# A helical minibinder against a response regulator receiver protein

The binder covered a surface made of one helix and several neighbouring loops on a response regulator receiver protein from Natrialbaceae. This surface mixes charged side chains with nonpolar ones and exposed backbone, and the first two helices of the 72-residue minibinder lay against it. All structures and outcomes described here were computed, and none was measured.

Target sequence: MSDPTYVGDILLIEDNPGDVRLTHEMFTEAGMYGTHYVANDGDDAVDFLHRRGDYGDAPRPNLILLDWYFPNTSGRTVLQAIKRDASLQHIPVVVLTGVLSEFHDLQSEQPGADAYVLKPIEPADLRRIVDEFSLGQELV

Starting binder sequence: MTKNEQKKKVDEWLDEFFDELQEKSDEKISKELVLELMREMSNKRKDWLNGKIDLEEFEKYYEEKMKAVKAQ

Predicted complex (target, then binder):
């Protein structure tokens, strides 16, 4: 039995309620805990990150999980907004996609994400992310 | 049906399946099995997204799994 790991404030940018639930369960299975925030579209995500409107008290997330496909806003638009903003560009962004060709093609795009994961995200992916970006703090 | 329309239907099936699993979680289906079934359905959707199975094959899989879960 491993000790739980606190990973801080996590922004999940995902429009599918099922994928949101599965992602939360994968964090729990990995023993990784934190405050999860969900934005269901790219404009809402950008408002969260810039603390606009009702988000005036929103934290700066320690990790952003960005689903690449939205009906209304492309993941590329959101990624660019994050990576081209000096106040946000240091936040790790992990792009999620269920499409193999996107997974391969996206790794050559600029600006690029910090990591890429094929959906569904698994506990092993989360452990790799936490380790790679030094996000975890062991809870005792 | 366009690919976008198919994706919307597939996503709706996934949401319905997860709702049924959550309703039965920890009472009629263990939390561990709920998570495994969620993972399996998500992986099957990935198979459809990547062309390993077509929409009819995914629907058949969904209906068999949903029937089994509802029988619990």
């Amino acid at each position: 039995m491993s000790d739980p790991t606190y990973v801080g404030d996590i922004l999940l940018i995902e429009d599918n309620p099922g994928d949101v639930r599965l992602t939360h369960e994968m964090f729990t299975e990995a023993g990784m805990y934190g405050t999860h925030y969900v934005a269901n579209d790219g404009d809402d995500a950008v408002d969260f990150l810039h603390r606009r409107g009702d988000y005036g008290d929103a934290p700066r997330p320690n990790l952003i999980l960005l689903d690449w496909y939205f009906p209304n806003t492309s993941g590329r638009t959101v990624l660019q907004a994050i990576k081209r903003d000096a106040s946000l560009q240091h936040i790790p962004v992990v792009v999620l996609t269920g499409v193999l060709s996107e997974f391969h093609d996206l790794q050559s795009e600029q600006p690029g994400a910090d990591a890429y994961v094929l959906k569904p995200i698994e506990p092993a992916d989360l452990r790799r992310i936490v380790d790679e970006f030094s996000l975890g703090q062991e809870l005792v | 049906m366009t690919k976008n329309e198919q994706k919307k239907k597939v996503d709706e099936w996934l949401d319905e399946f997860f709702d049924e699993l959550q309703e039965k979680s920890d009472e009629k289906i263990s939390k561990e099995l709920v998570l495994e079934l969620m993972r399996e359905m998500s992986n099957k959707r990935k198979d459809w997204l990547n062309g390993k199975i077509d929409l009819e094959e995914f629907e058949k899989y969904y209906e068999e799994k949903m029937k089994a879960v509802k029988a619990q």

Mutations always refer to the binder, and each variant was made from, and compared with, the best design so far.

## The second helix and the target's glutamates and loops

D11E, L35I and R39I together were predicted to destabilize the complex greatly. In the starting design, binder Asp11 lay against target Asn16, and binder Leu35 against target Glu25 and Met26. Binder Arg39 touched Met26 and formed salt bridges with target Glu29 and Glu122, which isoleucine cannot do. The variant had no reliable placement on the target, and no single mutation could be blamed.

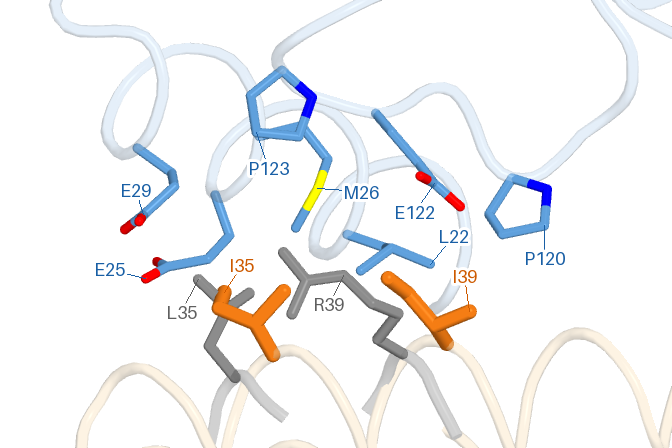
R39I and L35I near target Glu25, Met26, Glu29 and Glu122, with old side chains in gray, new ones in orange and target residues in blue. Throughout, dashed lines are the polar contacts of just the one model drawn; a bond that most other predictions lack is treated as absent in the text.

The variant with N4E, S42T and N50R had much lower predicted affinity. Binder Asn4 had hydrogen-bonded to target Tyr69, binder Ser42 had rested on target Pro120, and binder Asn50 had hydrogen-bonded to the backbone of target Gly98 and Leu100. Longer or branched replacements may have fitted these sites poorly, but the modelled complex was too uncertain to tell.

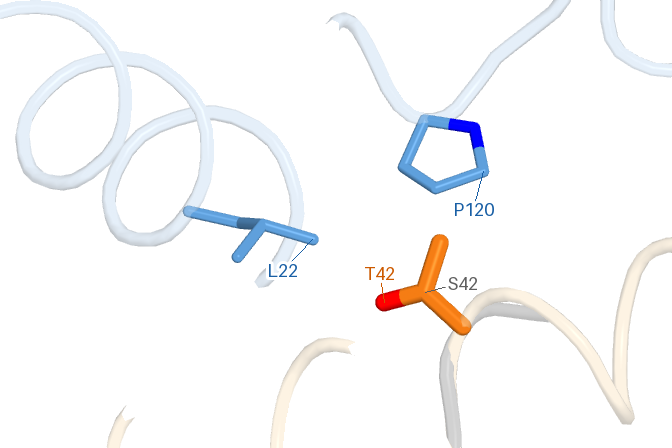
S42T laid onto the earlier design's pose, near target Leu22 and Pro120.

With R39H, the binder was predicted to rank below the starting design. Histidine touched target Leu22, Pro120 and Glu122, but lacked arginine's contact with Met26 and its salt bridges to Glu29 and Glu122. Binder Asp15 gained salt bridges to binder Lys7 and target Arg21, evidently without compensating. A long, positive side chain appeared to suit position 39 better.

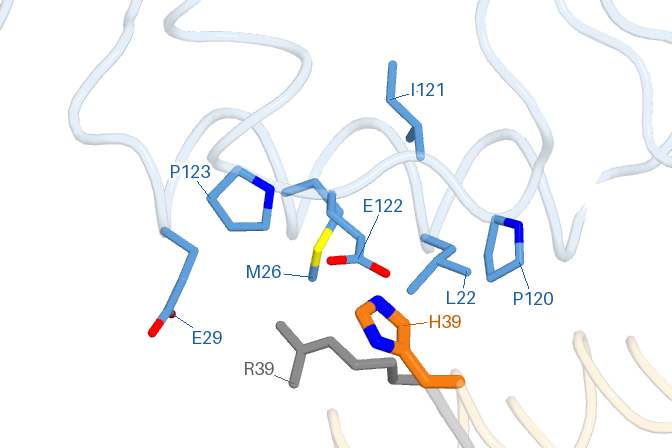
R39H among target Leu22, Met26, Glu29, Pro120 and Glu122.

According to the structural model, K31R with K46R increased binding. Binder Lys31 had made no lasting target contact, whereas Arg31 formed a salt bridge with target Glu25. Binder Arg46 kept the hydrogen bond to the backbone of target Lys119 and added packing against target Leu118. Arginine's reach and broad, flat tip could have helped at either site, and both mutations were carried forward.

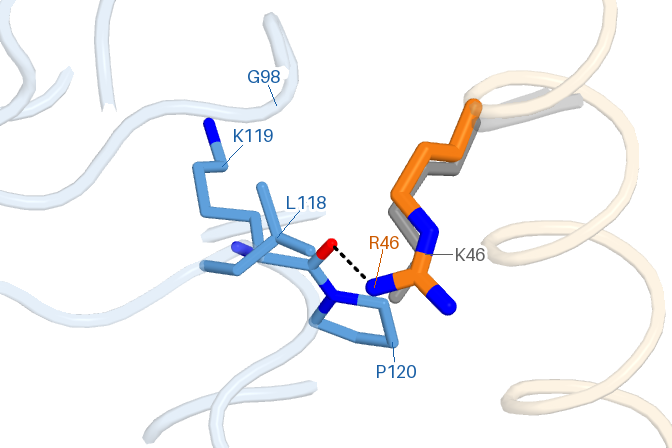
K46R beside target Leu118, Lys119 and Pro120.

## The region around target Asp19 and Lys119

With R45W in place, predicted binding was far worse. Binder Arg45 had formed a salt bridge with target Asp19, despite lying near the like charge of target Lys119. Tryptophan removed that repulsion, yet the binder no longer docked convincingly. Losing the salt bridge, adding a bulky ring, or both probably outweighed any relief.

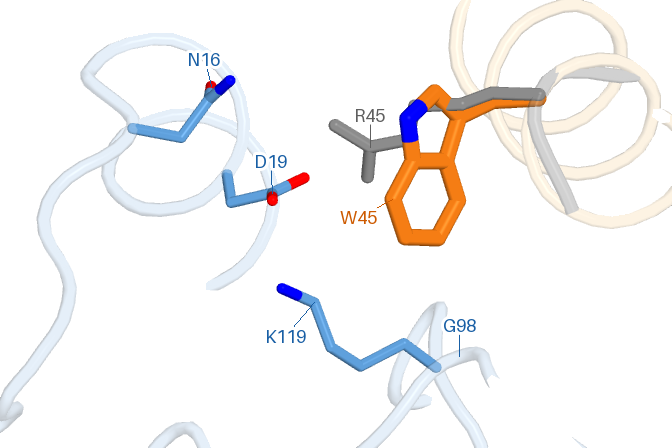
R45W laid onto the earlier design's pose, near target Asp19 and Lys119.

N4I, L14F and R45V rendered the binder much less potent in the prediction. They removed the polar group that bonded to target Tyr69, enlarged the side chain resting on target Gly18, and again removed the charge facing target Asp19. No dependable binding arrangement emerged. The result agreed with a need for Arg45, although the other mutations may have contributed.

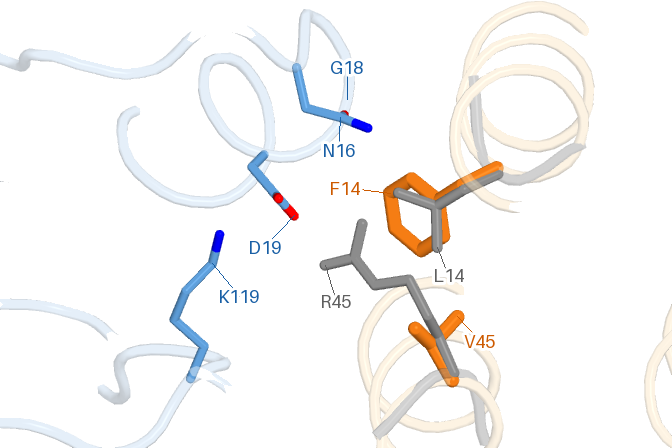
L14F and R45V laid onto the earlier design's pose, near target Asn16, Gly18, Asp19 and Lys119.

## Contacts along the target helix and at Pro120

The computed outcome of D15W with R39A was a strongly destabilized complex. Binder Asp15 had touched target Pro17 and hydrogen-bonded with target Gly18 and Arg21, while binder Arg39 had paired with target Glu122. Neither replacement was charged, and with the binder's position unresolved, their effects could not be separated.

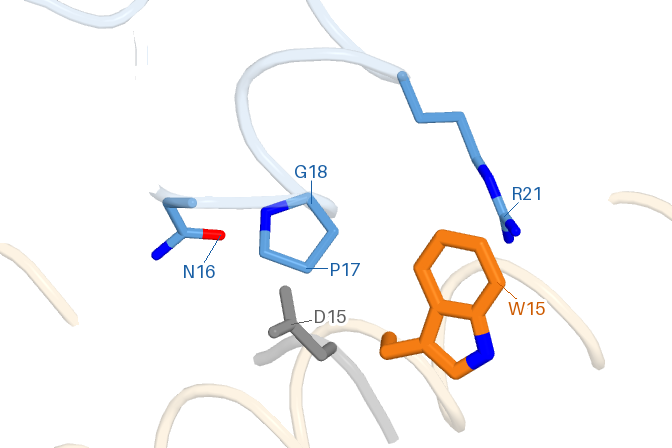
D15W near target Asn16, Pro17, Gly18 and Arg21.

For D15Y, L35F and N43D, predicted affinity was far below that of the best design so far, and the model found no trustworthy pose. Aromatic rings replaced binder Asp15, next to target Pro17 and Gly18, and binder Leu35, next to target Glu25 and Glu29. Binder Asn43, on target Pro120, became an acid not far from target Glu122. Crowding and repulsion were both possible explanations.

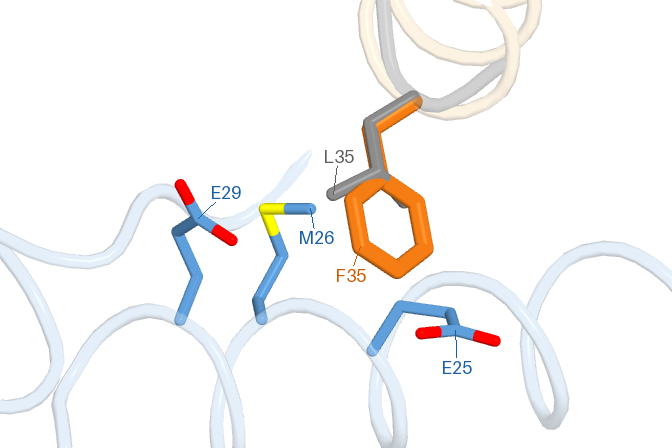
L35F laid onto the earlier design's pose, near target Glu25, Met26 and Glu29.

With K3R, D11N and N43Y, the binder was predicted to rank far above the best design so far. Binder Tyr43 kept the contact with target Pro120 and also reached target Glu122, packing against it and forming a hydrogen bond. An aromatic ring suits a proline surface, and the hydroxyl suits a carboxylate. Binder Asn11 engaged target Asn16 as aspartate had, position 3 still made no regular target contact, and binder Asn4 lost its bond to target Tyr69. Tyr43 offered the most visible explanation but was never tested alone. All three mutations were retained.

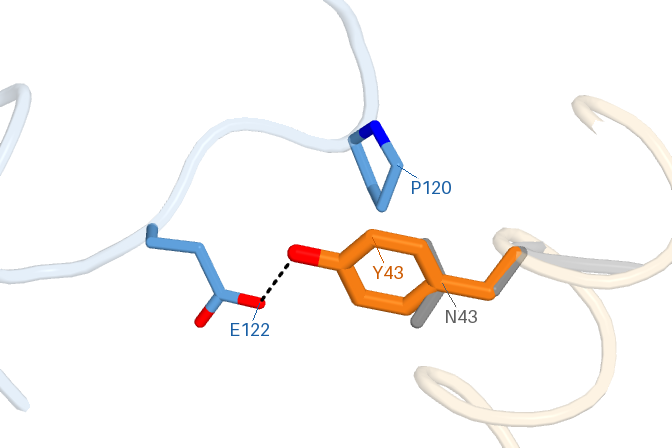
N43Y beside target Pro120 and Glu122.

According to the structural model, Q22G left binding essentially unaffected. Binder Gln22 had leaned on target Arg21, and glycine gave up that contact, which therefore seemed to contribute little. Glutamine was kept.

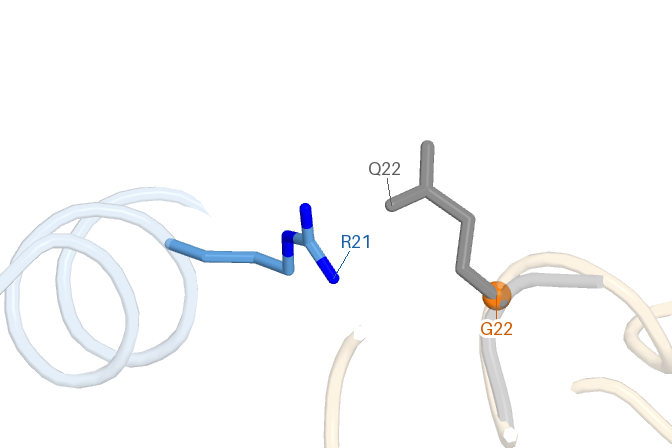
Q22G near target Arg21.

With D15W alone, the binder was expected to bind much worse. Tryptophan lay against target Pro17 but lost aspartate's hydrogen bond to the backbone of target Gly18. Binder Leu14 also lost contact with Gly18, and binder Met38 with target Leu22. The large ring probably disturbed the seating of both helices, consistent with the earlier variants carrying an aromatic residue here.

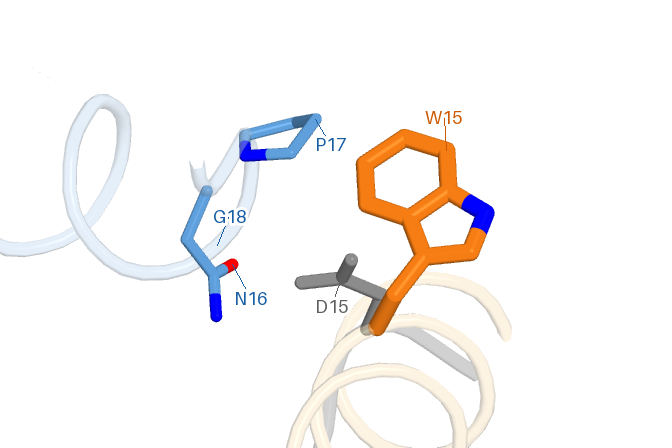
D15W against target Asn16, Pro17 and Gly18.

## The target's Asn16 and Gly98 loops and nearby positions

N11S, R31K and L49M made the modelled binder far less potent. Binder Ser11 kept the hydrogen bond to target Asn16 but not the packing, and binder Lys31 lacked the salt bridges that arginine had made with target Glu25 and Glu29. Binder Leu14 and Asp15 also lost their contacts with target Gly18. Binder Met49 reached target Val99 as well as Gly98, and binder Leu35 picked up target Met26, but these additions apparently did not offset the losses.

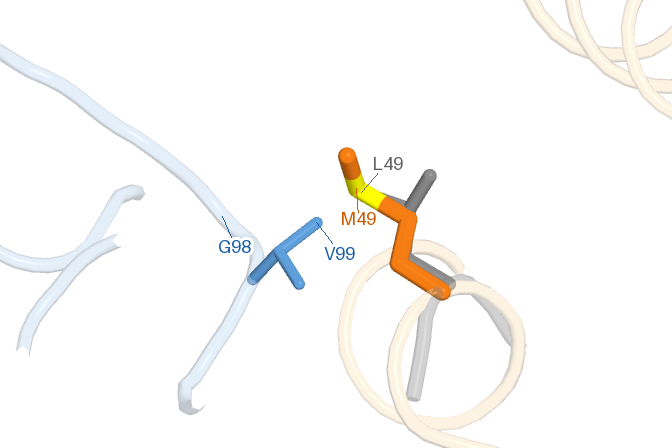
L49M beside target Gly98 and Val99.

V34L was predicted to leave the stability of the complex about unchanged. Neither valine nor leucine made sustained contact with the target, so the extra carbon had little to act on. Valine was kept.

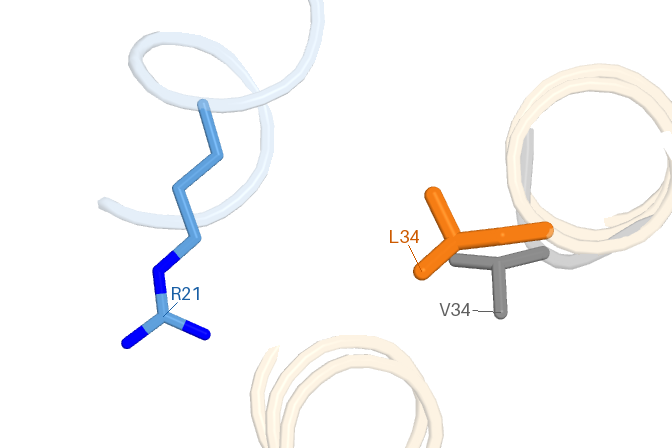
V34L with target Arg21.

The L14Q variant had higher predicted affinity than the best design so far. Glutamine preserved leucine's packing on target Gly18 and added a hydrogen bond to target Asn16. Binder Asp15 exchanged its bond to Gly18 for a salt bridge and a backbone hydrogen bond with target Arg21, and binder Phe18 came to rest on that arginine. An amide of similar size to leucine seemed better matched to this polar spot, and L14Q was carried forward.

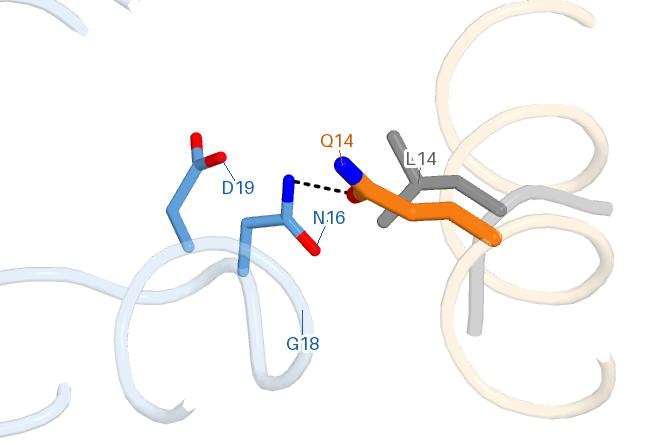
L14Q near target Asn16, Gly18 and Asp19.

With D15N and K67A, the binder was predicted to rank alongside the best design so far. Binder Asn15 still touched target Pro17 and kept the backbone hydrogen bond with target Arg21, while a hydrogen bond replaced the salt bridge. Position 67, in the binder's third helix, did not engage the target in either form. Small size and polarity thus seemed more important than charge at position 15. Neither mutation was adopted.

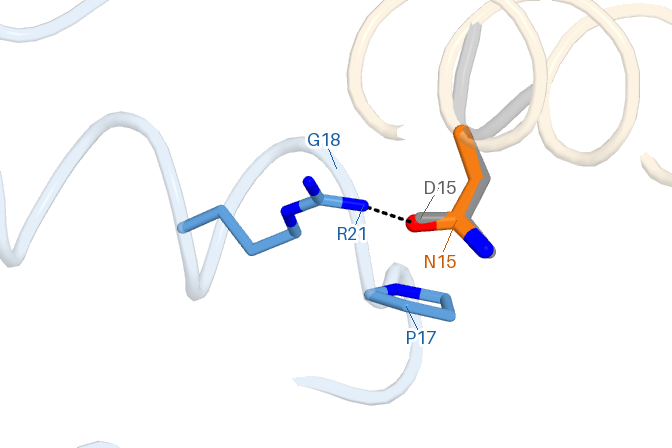
D15N near target Pro17, Gly18 and Arg21.

According to the structural model, N4H, Q14E and L49F sharply decreased binding. Binder Glu14 lost glutamine's contacts with target Asn16 and Gly18 and put a negative charge near target Asp19. Binder His4 lost a marginal contact with target Tyr69, while binder Phe49 added target Val99 to its contact with Gly98. Packing of binder Asp15 on target Pro17 and of binder Asn50 on target Leu100 also disappeared. Repulsion from Asp19 was a plausible cause, though it was not isolated.

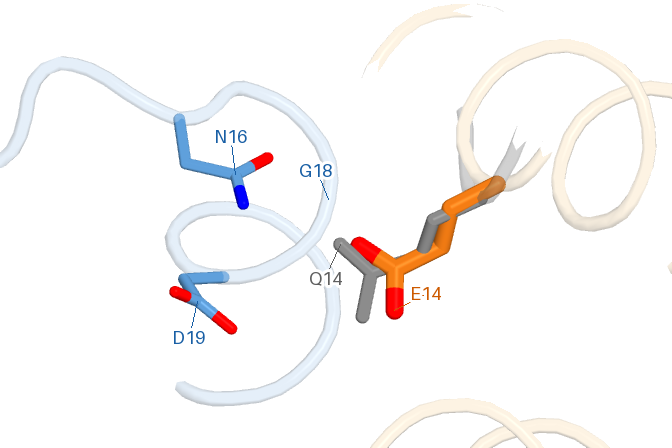
Q14E near target Asn16, Gly18 and Asp19.

## The interface as a whole

The best design overall carried K3R, D11N, L14Q, K31R, N43Y and K46R. It was predicted to bind far better than the starting design, with a confidently modelled interface.

Final binder sequence: MTRNEQKKKVNEWQDEFFDELQEKSDEKISRELVLELMREMSYKRRDWLNGKIDLEEFEKYYEEKMKAVKAQ

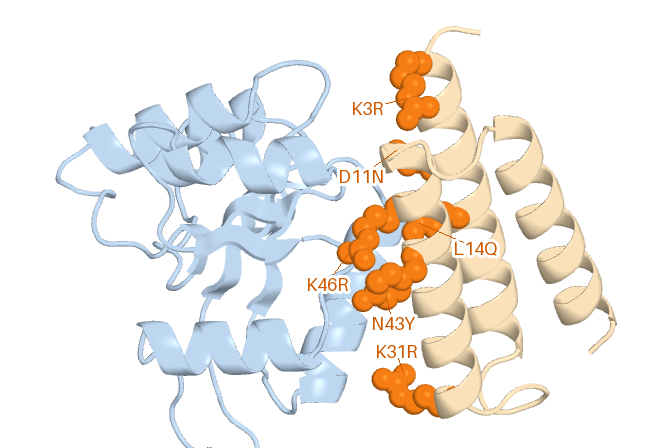
The final complex, with the target in pale blue, the binder in pale orange and side chains that differ from the start as orange spheres.

On the binder's first helix, the predictions favored modestly sized polar side chains: Asn11 and Gln14 to hydrogen-bond with target Asn16, and aspartate or asparagine at position 15 beside target Pro17 and Arg21. Binder Phe18 and Asp19 also engaged Arg21 but were never varied.

On the second helix, they favored arginine at position 45 for target Asp19 and at position 39, although Arg39 retained only its packing on target Met26 in the final model. With support only from combined mutations, they also favored Arg31 for target Glu25, Arg46 along target Leu118 to Pro120, and Tyr43 spanning target Pro120 and Glu122. Binder Leu49 and Asn50 held the target's Gly98 to Leu100 loop, and the changes tried at binder positions 22, 34 and 67 made little difference.

The predictions argued most directly against tryptophan at position 15 or 45 and histidine at position 39. Less certainly, they discouraged acids at positions 14 and 43, near the target's own carboxylates, and gave no support for a larger side chain at position 49.